# Fitting a small binder to a Flavobacterium Hsp20 protein

A histidine sits at the end of a strand, just ahead of a loop carrying a proline and a phenylalanine. It is a polar landmark on a largely greasy patch of our target, an Hsp20/alpha crystallin family protein from Flavobacterium.

Target sequence: MTSKISLLEEENKLLKDSIKRNAENFLHSLHLIGIPHSKISKVGRNDSIAVLVHPFDIKLPEYEIYKIENNKKIKIENNNSTFFNYKFKPKSINDNRIKLVIKIPEKNKFVEINGDITIDIEN

Starting 63-residue minibinder: GEYPQPFEIILPNGTILRQNYSYSPPPSLEKSVELEIRHEGITSKLYVYLEDGEVKFRYERLN

Here is the predicted structure of the unmutated complex.
């Protein structure tokens, strides 16, 4: 009787650990898909990129959106869906690389998902 | 587990993108976009388009 209880308790612990690992793996498996509104953006013109968080059929906690400029994270906004528009205005034809990070809370830390999008820009 | 997990986007012209999405040559919402996405044995199709200036999307699992 005692040995059966001990085996069930160990099996329960292993199942709980597996569920926890699967949840962490799932958050790290998220990806950003960026689709520009325009085929070619213009210097000085406001534009947007539709940003989707894949997989799409999920419930996300409120997460933070950052852009990376000069190796610094600059907070843009919070979001809780698998979609947001990233608005931008190119400063030059070389201002064509958009680096985004979303920070999703997980317990007492964050999981970071990076996006790196290159667009075409003209004068 | 290894991080990040395998992730593939198949463009309409057959080009396969792996890892974080990198855009060259870009699809854009000037036309509707159809992507096939493969991740962890799941294959899905994603449609993204503009309707009255608003981004709309739908997706379906193929397997």

Every structure and outcome here is computed, so experiments could tell a different story. Changes are always in the binder, and target residues are marked as such. Each mutant is built on and compared with the reference, the best design so far.

## 1. F7->Y + L29->G

F7 rests against target H31, I33 and H54. L29 touches target I35 and H37 and shares a backbone hydrogen bond with target P36. Does binding drop?

Prediction: Yes, sharply, and no reliable pose emerges. A buried hydroxyl or the loss of leucine's bulk could each be responsible.

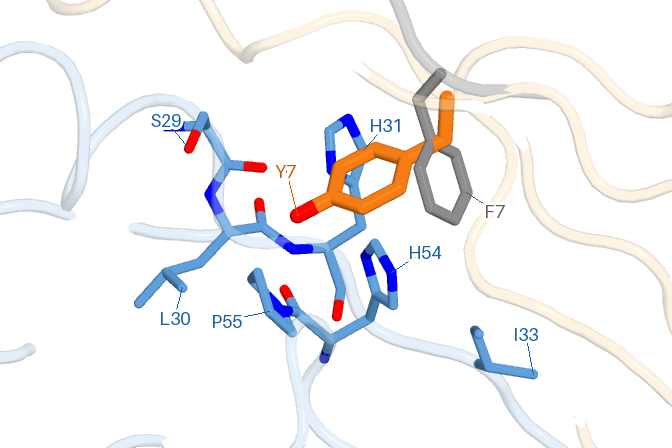
F7->Y overlaid on the reference pose near target H31, I33 and H54, with the old side chain gray, the new one orange and target residues blue. In every panel, a dashed line is a polar contact in that particular model; only those that persist from model to model count as bonds in the text.

## 2. L46->E

L46 lies against target L52 and F56. Is this mutant worth prioritizing?

Prediction: No, binding falls steeply, with no trustworthy placement. Burying a charge against these hydrophobic residues is probably too costly.

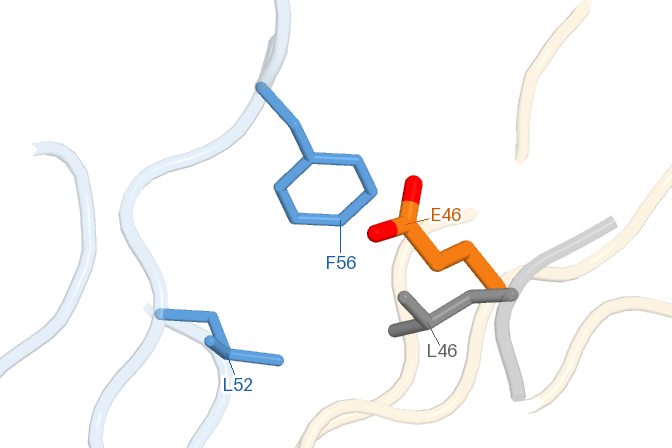
L46->E overlaid on the reference pose, beside target L52 and F56.

## 3. H39->D

H39 touches target S29 and H54. In brief, what happens to binding?

Prediction: It improves. D39 stays against target H54 and now hydrogen-bonds to it. A short carboxylate plausibly complements that histidine better than another imidazole does. H39->D joins the reference.

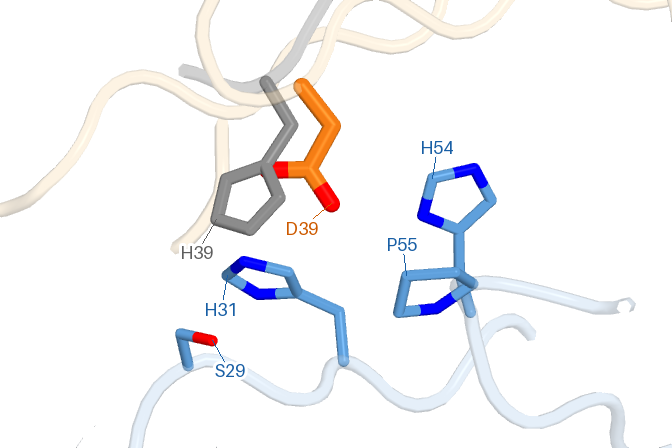
H39->D near target S29, H31 and H54.

## 4. F57->Y

F57 nestles among target L52, F56 and F83. Does binding drop?

Prediction: Yes, severely, leaving no dependable pose. The only addition is a hydroxyl, which likely lacks room or a partner in this oily spot.

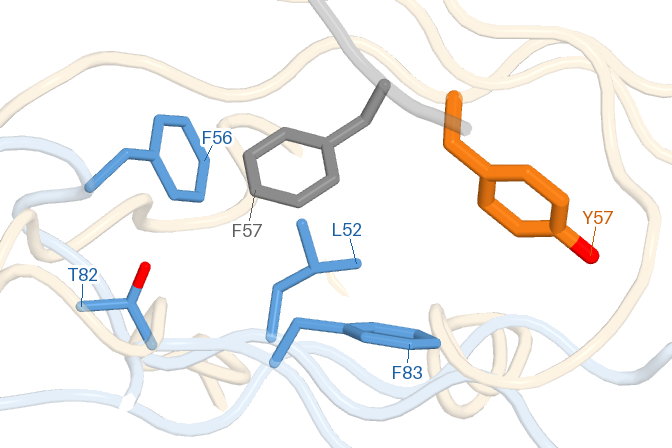
F57->Y overlaid on the reference pose, among target L52, F56 and F83.

## 5. F7->T + L29->I

F7 meets target H31, I33 and H54, while L29 lies along target I35 to H37. Should this pair be a priority?

Prediction: No, binding is far weaker and the placement uncertain. Threonine gives up the ring and isoleucine branches closer to the backbone, so either could spoil the fit.

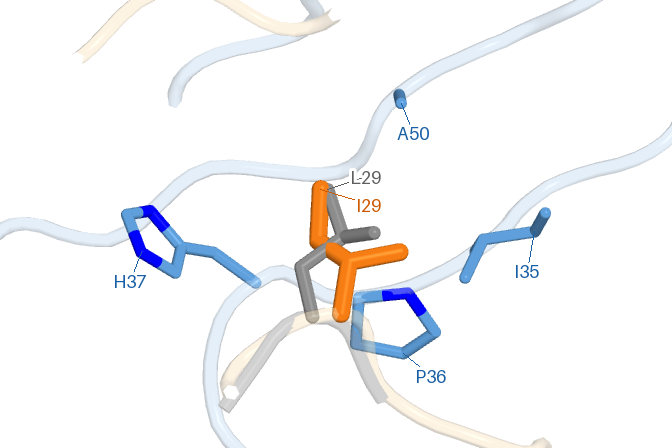
L29->I beside target I35, P36 and H37.

## 6. F7->L

Here only F7 changes, at its site on target H31, I33 and H54. The effect on binding?

Prediction: It weakens. L7 keeps both target histidines but loses target I33, suggesting that phenylalanine's reach matters as well as its hydrophobicity.

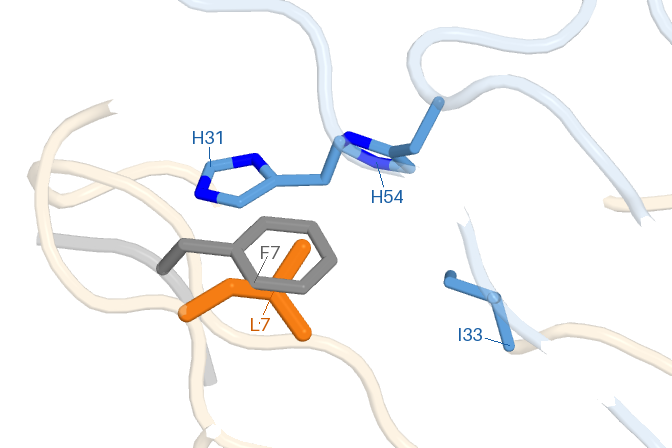
F7->L against target H31, I33 and H54.

## 7. F7->L + P27->R + F57->Y

F7 covers target H31, I33 and H54, P27 grazes target I35 and P36, and F57 meets target L52, F56 and F83. Does binding drop?

Prediction: Yes, heavily, with no convincing pose. F7->L and F57->Y each hurt alone, so this says little about R27.

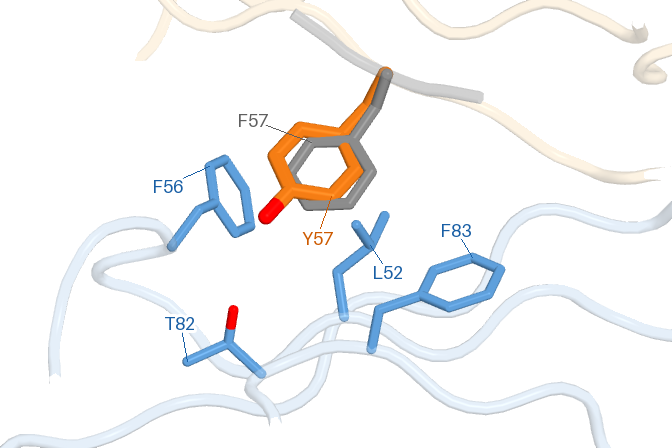
F57->Y near target L52, F56 and F83.

## 8. E2->Y + F7->L + Y23->I

E2 and Y23 have no lasting hold on the target, while F7 sits on target H31, I33 and H54. Is this one to prioritize?

Prediction: No, binding falls. Y2 finds no steady partner, and I23 touches target I33 and makes a backbone hydrogen bond with target D116. L7 again misses target I33, a likely source of the loss.

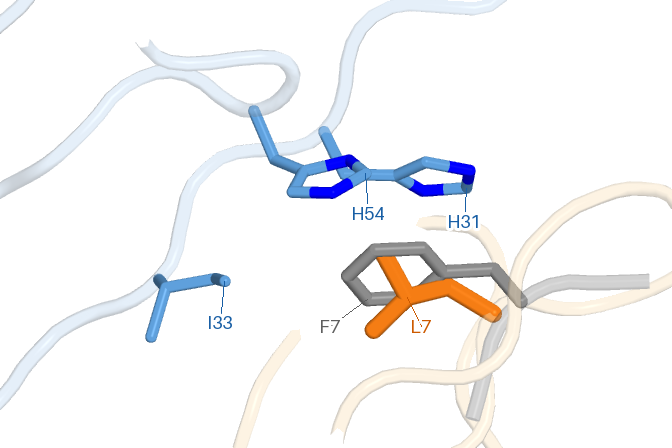
F7->L beside target H31, I33 and H54.

## 9. I37->L + L50->R

I37 contacts target I33, H54 and F56, and L50 only brushes target H37. Briefly, how does binding fare?

Prediction: It suffers. L37 keeps the same partners, and R50 leans on and hydrogen-bonds to target H37, but binder V55 loses target A50. These contacts do not clearly explain the decline.

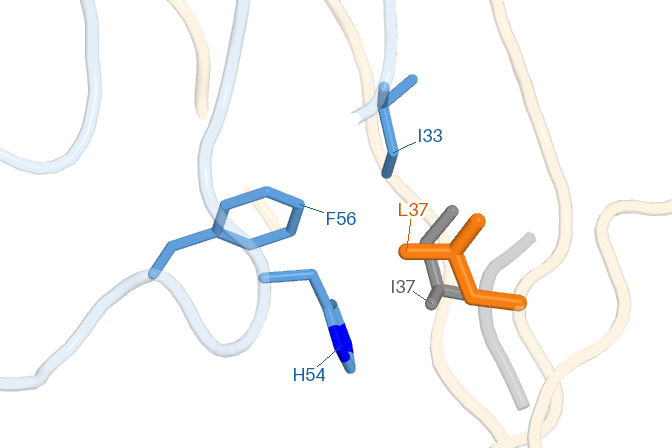
I37->L among target I33, H54 and F56.

## 10. P25->Y + L29->I

P25 skims target K39, T118 and D120, and L29 follows target I35 to H37. Does binding drop?

Prediction: Yes, greatly, and the binder has no clear position. L29->I is shared with mutant 5, which makes it a suspect, though the bulky Y25 could also interfere.

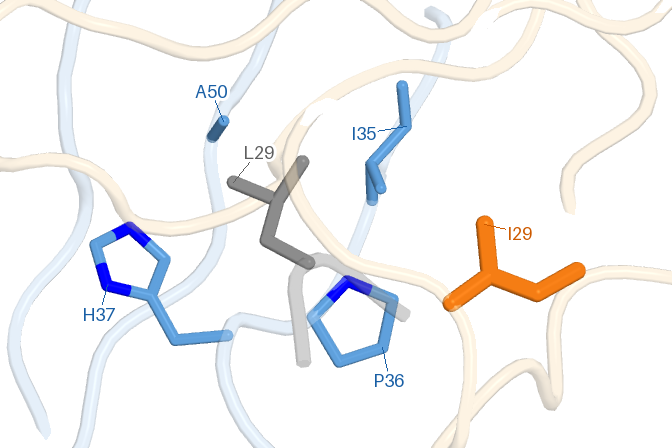
L29->I overlaid on the reference pose, by target I35, P36 and H37.

## 11. Q19->R + L29->F

Q19 has no stable target partner, while L29 fits against target I35 and H37. Does this pair deserve priority?

Prediction: No, binding plunges, without a credible pose. Position 29 may need leucine's particular shape, but R19 cannot be ruled out as the cause.

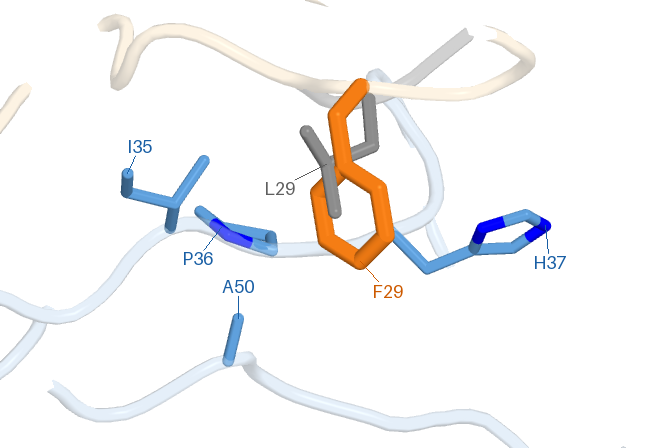
L29->F near target I35, P36 and H37.

## 12. S24->N + P27->K

S24 has only glancing contact with target T118, as does P27 with target I35 and P36. What becomes of binding?

Prediction: It is badly impaired, and the pose is unresolved. Such light contacts do not explain that, although losing the proline might loosen the binder's loop.

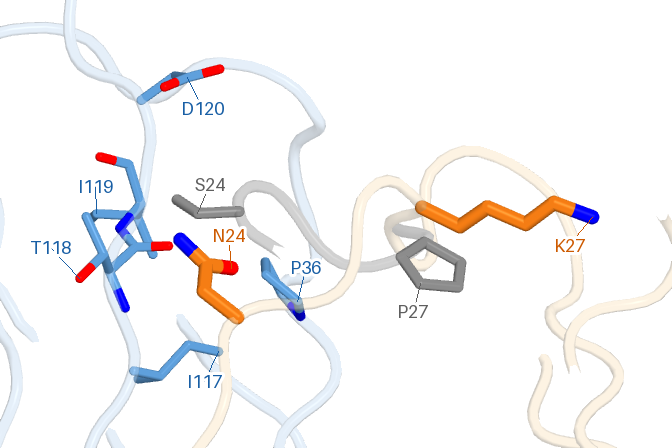
S24->N + P27->K overlaid on the reference pose, near target P36, T118 and D120.

## 13. E2->Y + Y23->I + V48->A

E2 and Y23 lack steady target contacts, and V48 touches target I35. Does binding drop?

Prediction: No, it climbs, although none of the new side chains holds the target steadily. Elsewhere, binder S44 hydrogen-bonds to target H54, binder R61 forms a salt bridge with target D57, and binder L50 meets target H37. Binder S28 loses its packing against target S38.

The binder may be settling differently, but no single change can take the credit. All three enter the reference.

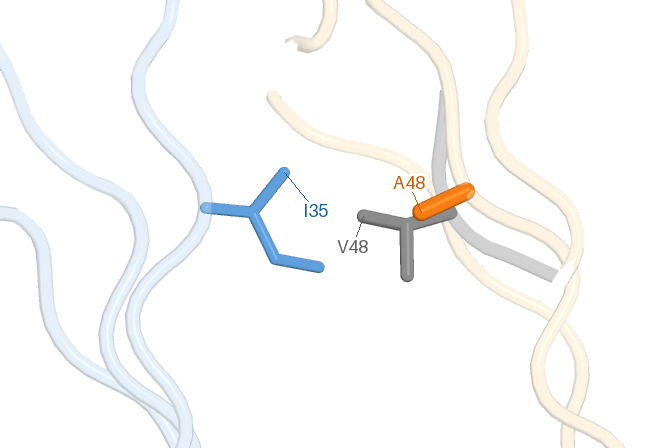
V48->A beside target I35.

## 14. E30->L

E30 shares a backbone hydrogen bond with target H37, lies against target K39 and hydrogen-bonds to that lysine's backbone. Should this mutant be prioritized?

Prediction: No, binding falls a long way, and no firm pose remains. Leucine's side chain cannot hydrogen-bond and offers no negative charge near the lysine, so it probably suits this polar loop poorly.

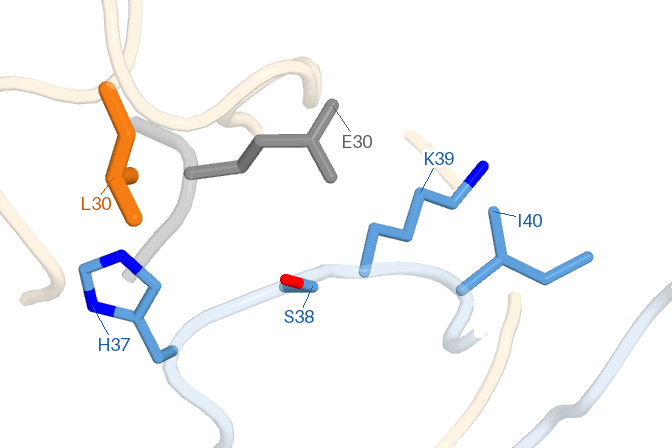
E30->L by target H37, S38 and K39.

## 15. Q5->D + P25->V

In the current reference, Q5 has no persistent contact and P25 rests on target K39. In short, the effect on binding?

Prediction: It improves greatly, and the pose shifts. The backbone of D5 hydrogen-bonds to target H31. V25 touches target I35 and pairs backbones with target G34.

Binder Y2 now reaches target H28, the backbone of binder N20 bonds to target H31, and binder Y21 pairs backbones with target L32. Binder N20, S24 and L50 let go of target D116, D120 and H37, respectively.

Unlike proline, valine has a backbone NH and favors extended conformations, which may help this segment zip onto the target strand. Neither change is tested alone, and both join the reference.

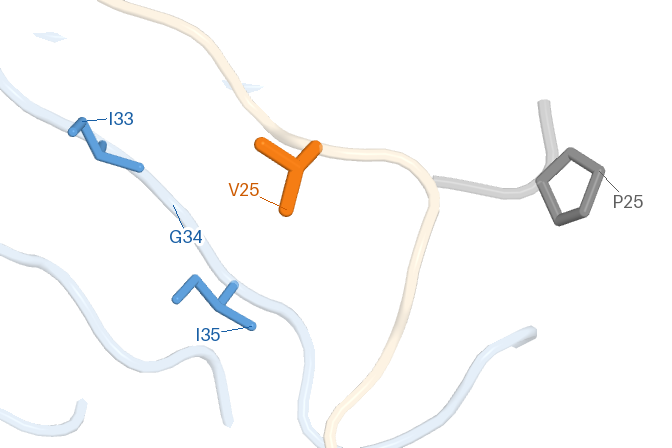
P25->V along target I33, G34 and I35, with the old binder laid onto the new pose.

## 16. L29->R + E30->V + E40->K

L29 and E30 grip the target from I35 to K39, and E40 touches target S29. Does binding drop?

Prediction: Yes, drastically, with no reliable placement. Charge beside target I35 and the loss of E30's polar group are both plausible causes, and K40's share is unknown.

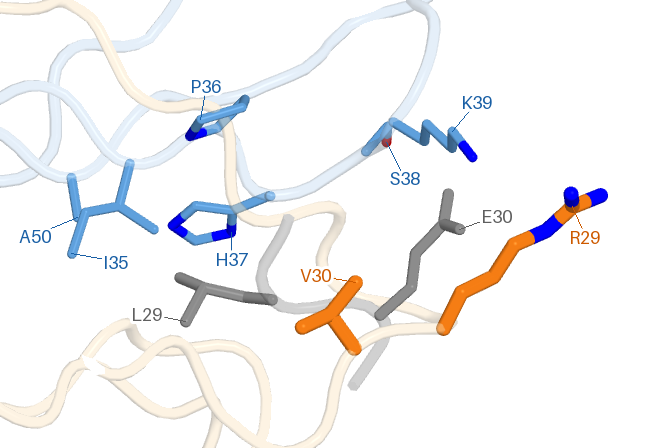
L29->R + E30->V overlaid on the reference pose, near target I35, H37 and K39.

## 17. Y21->M + I42->R

Y21 pairs backbones with target L32, and I42 rests on target P55. Is this a mutant to prioritize?

Prediction: No, binding falls sharply. M21 keeps the backbone bond, but R42 finds no steady partner. Binder D5, I37 and D39 also lose their respective links to target H31, I33 and H54. Replacing a hydrophobic contact with a charge may unsettle this region, though M21 could contribute.

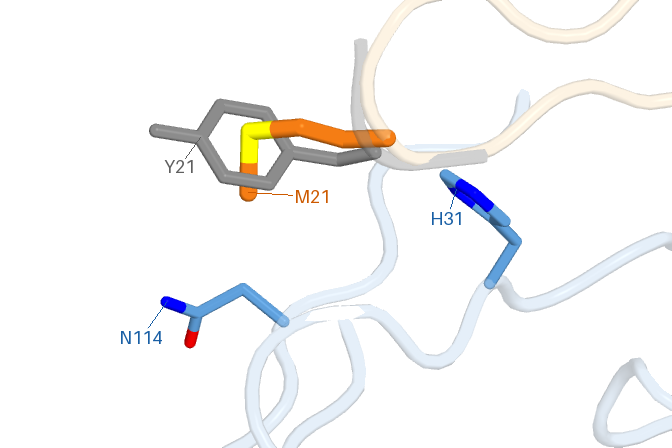
Y21->M near target H31 and N114.

## What this target wants

The best design is mutant 15, carrying E2->Y + Q5->D + Y23->I + P25->V + H39->D + V48->A. It is predicted to bind far better than the start, with a confidently modelled interface.

Final sequence: GYYPDPFEIILPNGTILRQNYSISVPPSLEKSVELEIRDEGITSKLYAYLEDGEVKFRYERLN

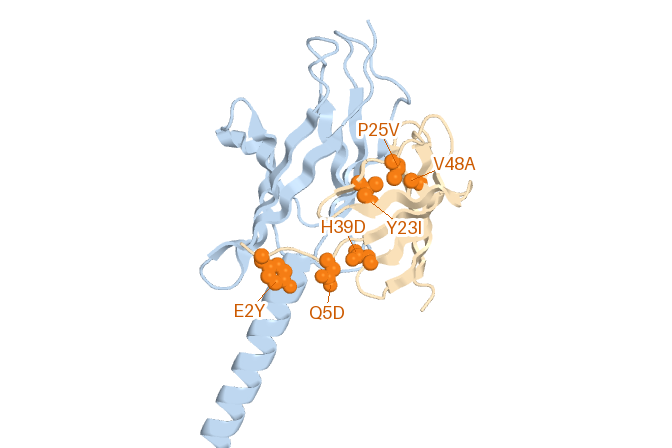
The final complex, with the target pale blue, the binder pale orange and side chains that differ from the start as orange spheres.

The predictions favor a hydrophobic center: binder F7 reaching across target H31 and I33, and binder L46 and F57 against target L52 and F56. They disfavor a leucine at 7, a charge at 46 and even an added hydroxyl at 57.

Around that center, they favor polar partners, with binder D39 at target H54 and binder E30 at the target's H37 to K39 loop, where leucine fares badly. Binder L29 and I42 look worth keeping too, although they are only ever replaced alongside other changes.

Finally, the best model pairs the backbone of binder Y21, I23 and V25 with target L32 and G34. That argues for strand-friendly residues, rather than proline, along this stretch of the binder.